The target is an acyl-CoA thioesterase from Nonomuraea.

Target sequence: MVRFADIDSLGHVNNVRFLDYLEDARFEMFHLDPHRAGDGPFSSLVVAKHEIEYRRPLDFRAEPVRVETWVTEIRAVRFTLEHQILDDHDLYVTARSVIVAYDVKRGAPRRLNEDELAYLKRFAE

Starting nanobody, numbered sequentially along the chain: QVQLVESGGGLVQPGGSLRLSCAASGFTDRLRLVAWFRQAPGKEREGVSWLFIKFDFTTYVDSVKDRFTISRHNANNTVYLQMNMLKPEDTAIYYCAANTSLDQFGFPEFYKYWGQGTQVTVSS

In silico complex, binder last:
């Protein structure tokens, strides 16, 4: 299942704003959505790598764009997210993020737990 | 350039309360996250409370949950930490920190902006 987020692009159409849109989508997916559902939020996630491709410029406009997010790879301590920023007509950005579960107190990667794995599998394609 | 100035620290008895303030100035429109960290003698700096500005969402380390409240006053660009039911183990230097990124919010080394710190001492 692909997660969708609508983003208002008023007045801010540079490459830094795209990174904010992607970050907002990740934060909503892993912290806000679980919190609203009464689930425990993911904690101690670290973005280890972020690759982004700017495919088409997005000009200043009133129309929102959509961030689509899904999971493409799940491993013992990490998983991969794919993102697209698009509307009904164009694909503006593609991105891939490698996310590592981390134990802050130990300073080391940790295994994803069963609840986290079940959550990630909902978005796997 | 962003500048953060903490105030409100001091000496308080166990069970008491303090309210810390973090005043932000400079080019603050890019800030996405304000947090409080603390460092007790001989310990590493640890996160205490986080405010995610766009989402008006707050979270806390378990040891202070239900005792501490982070809040924001937009008119004066100030973030507060209300600390209630203080314990001797809350004794530390408290630091305000801010960042333009959310992804590594639990890790102090990724914060761009730091205040000078304010001492909180809870005498037993």
């Amino acid at each position: 299942m692909v997660r969708f987020a609508d983003i208002d692009s008023l007045g801010h159409v540079n490459n830094v704003r795209f990174l904010d849109y992607l970050e907002d989508a990740r934060f909503e997916m892993f912290h806000l959505d679980p919190h609203r559902a009464g689930d425990g939020p993911f904690s101690s996630l670290v973005v280890a790598k972020h690759e982004i491709e700017y495919r088409r410029p997005l000009d200043f406009r009133a129309e929102p764009v959509r961030v689509e997010t899904w999971v493409t790879e799940i491993r013992a301590v990490r998983f991969t997210l794919e993102h697209q920023i698009l509307d009904d007509h164009d694909l503006y950005v593609t991105a891939r993020s490698v996310i590592v579960a981390y134990d802050v107190k130990r300073g080391a990667p940790r295994r994803l737990n069963e609840d986290e794995l079940a959550y990630l599998k909902r978005f796997a394609e | 350039q962003v500048q953060l100035v903490e105030s409100g620290g001091g000496l308080v008895q166990p069970g008491g309360s303090l309210r810390l303030s973090c005043a932000a100035s400079g080019f603050t429109d890019r800030l996405r996250l304000v947090a409080w960290f603390r460092q007790a003698p001989g310990k590493e700096r640890e996160g205490v409370s986080w405010l995610f500005i766009k989402f008006d969402f707050t979270t806390y380390v378990d040891s202070v949950k239900d005792r501490f409240t982070i809040s924001r006053h937009n008119a004066n660009n100030t973030v507060y930490l209300q600390m209630n039911m203080l314990k001797p183990e809350d004794t530390a230097i408290y630091y305000c920190a801010a960042n333009t990124s959310l992804d590594q919010f639990g890790f102090p080394e990724f914060y761009k902006y730091w205040g000078q710190g304010t001492q909180v001492t809870v005498s037993s």

All structures and outcomes described here are computed predictions that have not been verified by measurement.

## Round 1: F57Y and L102P

With F57Y in CDR2 and L102P in CDR3, the predicted affinity of the binder falls. Y57 keeps the phenylalanine's contacts with target F27, L32 and H35. P102 still rests against target E23 and F27, but binder positions 102 and 103 both lose their backbone hydrogen bonds to E23. Proline has no amide hydrogen to donate, making it the likelier cause, although the edits are not separated. The starting design remains the running best.

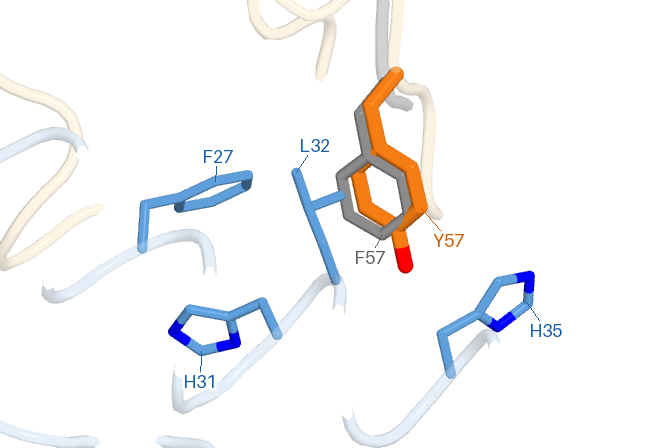
F57Y beside target F27, H31, L32 and H35, with the old side chain gray, the new one orange and target residues blue. Dashes in these pictures mark polar contacts in a single prediction; the discussion ignores those that don't recur across predictions.

## Round 2: K54R and G106Y

Bearing K54R in CDR2 and G106Y in CDR3, the binder is predicted to bind less strongly. K54 forms a salt bridge with target D24, whereas R54 lies near the like charge of target R3. Binder F55 also loses contact with target E28. Y106 reaches target S43, S44 and V104, where glycine only grazes V104, but this apparently fails to offset the CDR2 losses. Neither edit is kept.

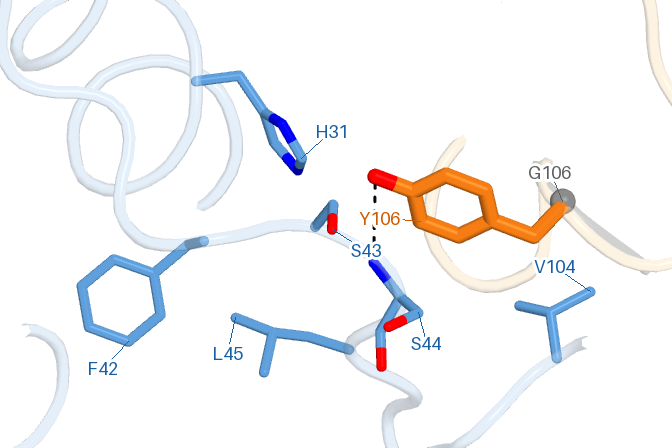
G106Y among target H31, F42, S43, S44, L45 and V104.

## Round 3: R32K and F55R

The binder with R32K in CDR1 and F55R in CDR2 is a far weaker predicted hit than the running best. Position 32 exchanges salt bridges with target E23 and D24 for ones with D20 and E23. R55 pairs with target D24 and still touches F27, but gives up E28 and L32. Binder K54 loses its bridge to D24, and binder D103 its backbone bond to E23. A new charge pair seems poor compensation for these losses, and both edits are dropped.

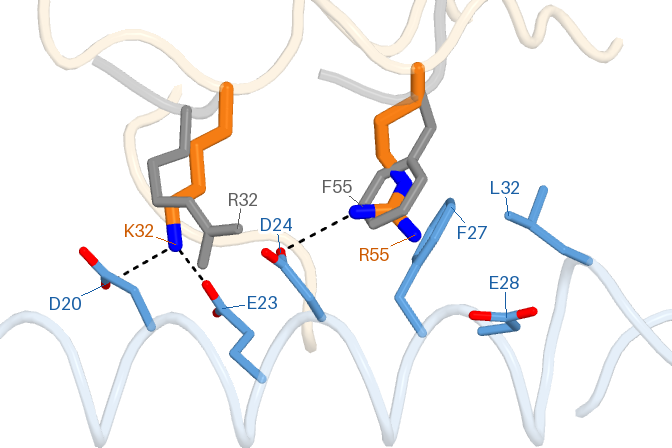
F55R and R32K with target D20, E23, D24, F27, E28 and L32.

## Round 4: D103L and F105L

The variant with D103L and F105L, both in CDR3, is expected to bind far less strongly. Although D103 sits near the like charge of target E23, it bonds to that residue through its backbone, touches V47 and forms a salt bridge with R26. L103 merely leans against R26, while L105 largely loses the phenylalanine's contact with target H31. Either loss could contribute, and neither edit is retained.

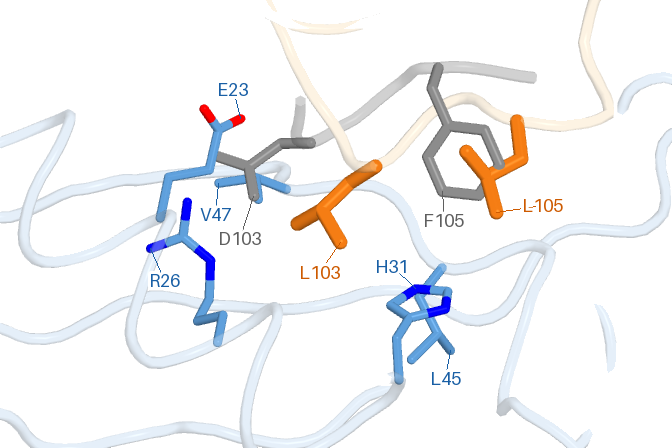
D103L and F105L with target E23, R26, H31, L45 and V47.

## Round 5: R30N and F55G

With R30N in CDR1 and F55G in CDR2, the modelled affinity falls sharply. In the running best, R30 forms a salt bridge with target D20, and F55 covers target D24, F27, E28 and L32. The edits remove a charge and a whole side chain, but the variant cannot be placed reliably on the target, so its contacts are unknown. It is discarded.

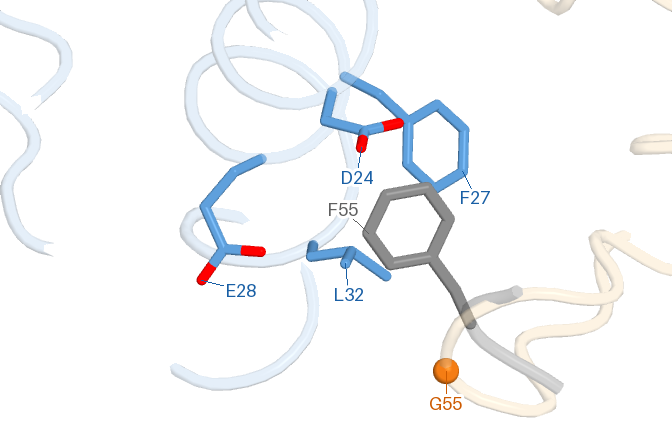
F55G with target D24, F27, E28 and L32.

## Round 6: F55L

Bearing F55L alone, the binder is predicted to bind far less strongly. Of the helical patch formed by target D24, F27, E28 and L32, leucine reaches only F27. In CDR3, binder F105 gains contact with target F27, while binder F107 loses target V46 and Y102. Hydrophobicity alone thus appears insufficient at position 55, which probably needs the breadth of an aromatic ring. F55 stays.

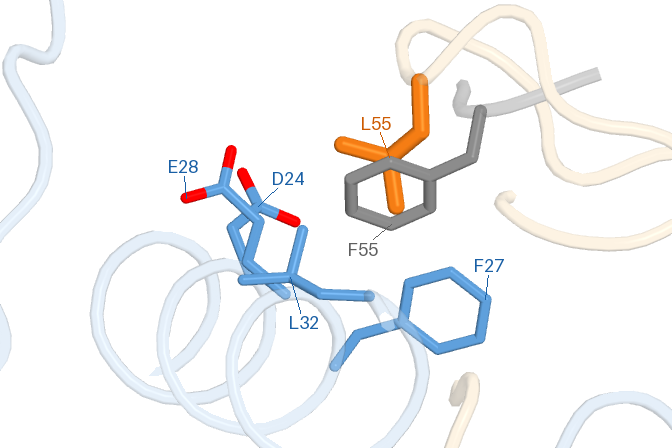
F55L against target D24, F27, E28 and L32.

## Round 7: F55D and F57Y

The binder with F55D and F57Y in CDR2 is a much weaker computed hit than the running best. Both original rings lie against target F27 and L32, but no trustworthy arrangement emerges for the variant. Plausibly, aspartate both removes a needed ring and brings negative charge toward target D24 and E28. Neither edit is carried forward.

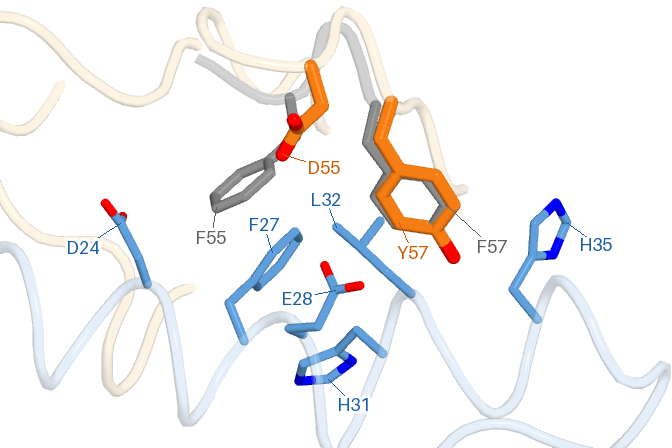
F57Y and F55D with target D24, F27, E28, H31, L32 and H35.

## Round 8: L102R

The L102R variant is expected to bind about as strongly as the running best. Arginine preserves leucine's backbone hydrogen bond to target E23 and its contacts with E23 and F27, and adds salt bridges to E23 and D24. The cost of desolvating these charges, or the lost packing of binder D103 against E23, may cancel the gain. The running best is unchanged.

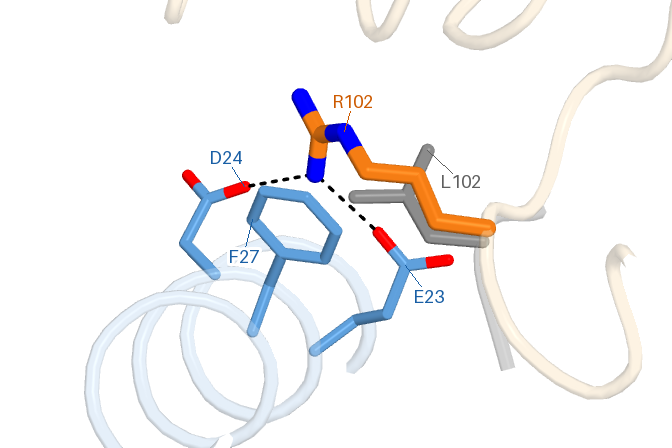
L102R beside target E23, D24 and F27.

## Round 9: G106E

With G106E in CDR3, the predicted affinity rises. Glycine scarcely reaches target V104, whereas glutamate settles against target S43 and S44 and hydrogen bonds to both the side chain and the backbone of S44. A carboxylate is a good acceptor for this polar loop, and the added anchorage likely explains the gain. The variant becomes the running best.

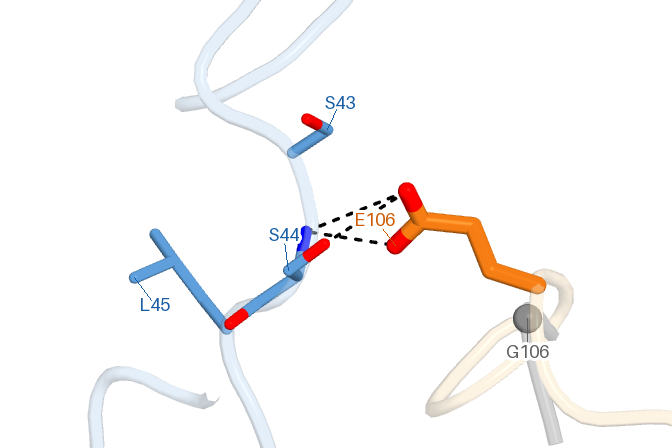
G106E beside target S43, S44 and L45.

## Round 10: P108E

Bearing P108E in CDR3, the binder has essentially unchanged predicted affinity. Neither proline nor glutamate makes lasting contact with the target here, which may explain the indifference. The edit is not adopted.

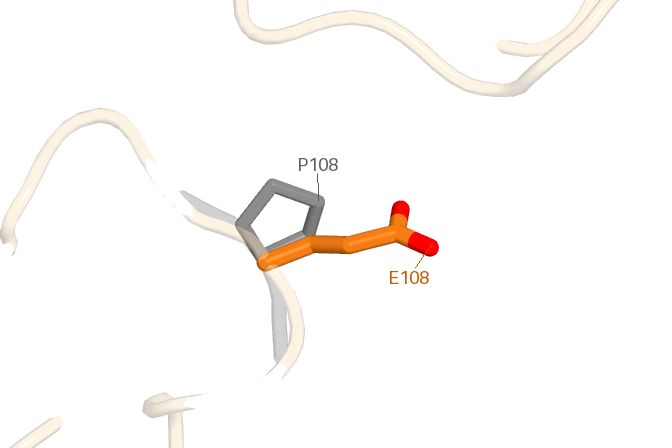
P108E, with no target residue near enough to be drawn.

## Round 11: L102M and Q104N

The binder with L102M and Q104N in CDR3 is a stronger predicted hit than the running best. Methionine reproduces leucine's contacts with target E23 and F27. The shorter N104 keeps glutamine's contact with target V46 and its hydrogen bond to the V47 backbone, and now also nestles against V47. Binder D103 gains a hydrogen bond to target H50 while losing its backbone bond to E23. A closer fit to the target strand may be responsible, though neither edit can be credited alone. Both are carried forward.

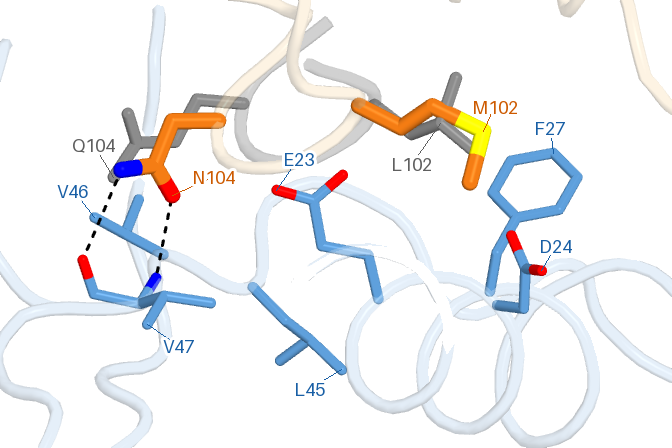
L102M and Q104N with target E23, D24, F27, L45, V46 and V47.

## Round 12: K54E and F55G

The variant with K54E and F55G in CDR2 is expected to bind far less strongly. E54 abandons lysine's salt bridge with target D24 for a contact with target F4, and G55 has no stable hold on the helix. The binder shifts: its N104 gains bonds to the backbone of target S44 and L45, but its F57 loses target H35 and its D103 loses target V47 and H50. Charge reversal and removal of the ring probably unseat CDR2 together. Both edits are dropped.

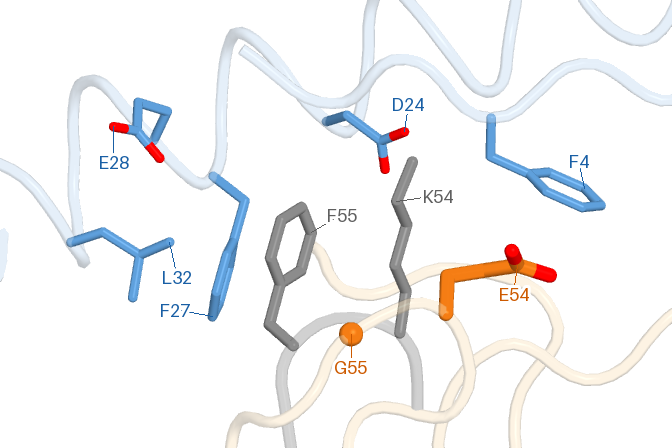
F55G and K54E with target F4, D24, F27, E28 and L32.

## Round 13: F57M and S101K

With F57M in CDR2 and S101K in CDR3, the computed affinity falls. M57 retains target F27 and L32 but no longer reaches H35. K101 loses serine's hydrogen bond to target E23 and forms no salt bridge in its place. Binder D103 regains its backbone bond to E23 but loses target V47 and H50, and binder N104 moves its hydrogen bond from target V47 to L45. Reduced contact with helix or strand could explain the decline. Neither edit is kept.

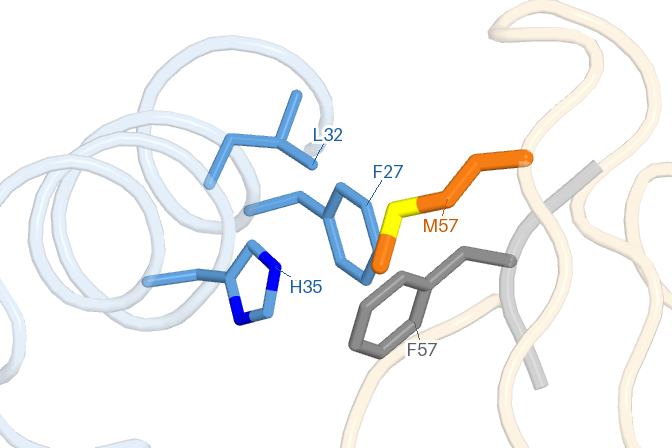
F57M beside target F27, L32 and H35.

## Round 14: F55Y

Bearing F55Y, the binder is predicted to bind with about the same strength. Tyrosine keeps the ring against target F27, E28 and L32, and hydrogen bonds to D24 and E28. This supports the inference that the ring is what matters, with the new bonds perhaps only replacing bonds to water. The running best keeps F55.

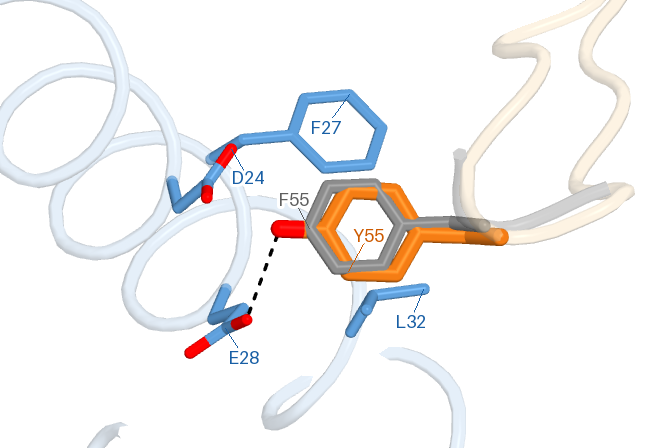
F55Y against target D24, F27, E28 and L32.

## Round 15: R32K and F107S

The binder with R32K in CDR1 and F107S in CDR3 is a weaker modelled hit than the running best. R32 now bridges target D20, E23 and D24, whereas lysine misses D24. F107 lies against target V46, Y102 and V104, whereas serine only brushes V104. Binder D103 also loses target H50, and N104 its packing against target V47. Both the reduced charge pairing and the uncovered hydrophobic patch may contribute. The variant is set aside.

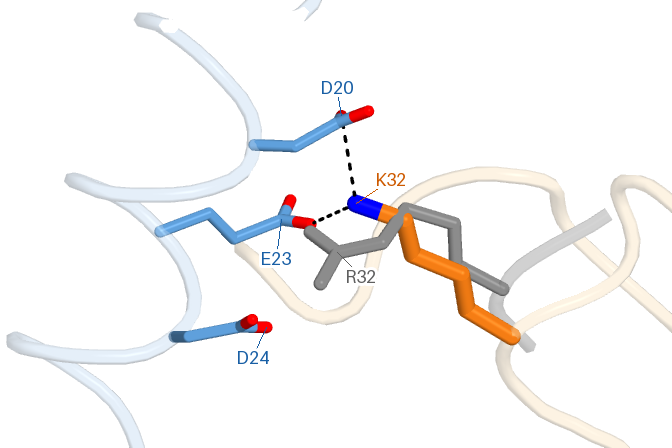
R32K facing target D20, E23 and D24.

## Round 16: S101Q and F107L

The variant with S101Q and F107L, both in CDR3, is expected to bind more strongly. Leucine maintains the contacts with target V46, Y102 and V104, suggesting that this patch does not require a ring. Q101 gives up serine's hydrogen bond and hardly meets target E23, while binder D103 recovers its backbone bond to that residue. These contacts do not clearly explain the gain or assign it to either edit. Both join the running best.

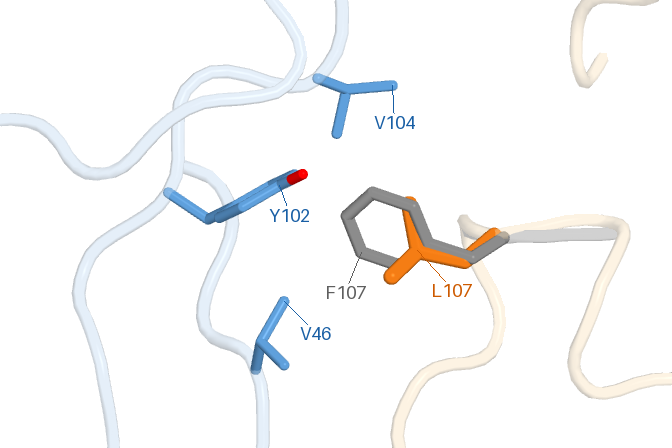
F107L against target V46, Y102 and V104.

## What the target asks of a binder

The overall best design carries S101Q, L102M, Q104N, G106E and F107L, all in CDR3. Its interface is modelled with confidence, and it is predicted to bind far more strongly than the starting design.

Final sequence: QVQLVESGGGLVQPGGSLRLSCAASGFTDRLRLVAWFRQAPGKEREGVSWLFIKFDFTTYVDSVKDRFTISRHNANNTVYLQMNMLKPEDTAIYYCAANTQMDNFELPEFYKYWGQGTQVTVSS

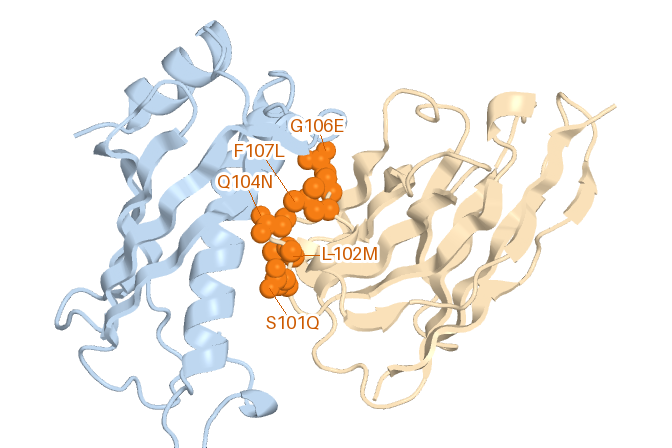
The final complex, with the target pale blue, the binder pale orange and the side chains that differ from the start as orange spheres.

Against the target's helical surface, the predictions favor aromatic residues at binder positions 52, 55 and 57, gathered around target F27. The evidence is clearest at 55, where phenylalanine and tyrosine serve but leucine does not. Target D20, E23 and D24 are met by the positive charges of binder R30, R32 and K54, although these are only ever edited alongside other positions.

In CDR3, the predictions favor leucine, methionine or arginine at 102, each with a backbone amide available to target E23. They also favor aspartate at 103 for target R26 and H50, a small amide at 104 for V47, phenylalanine at 105 for H31, glutamate at 106 for S44, and a hydrophobic side chain at 107 for V46, Y102 and V104.

Above all, the predictions argue against losing the ring at 55. With less certainty, because the edits come in pairs, they disfavor replacing the basic residues at 30, 32 and 54, or introducing methionine at 57, lysine at 101, proline at 102, leucine at 103 or 105, or serine at 107.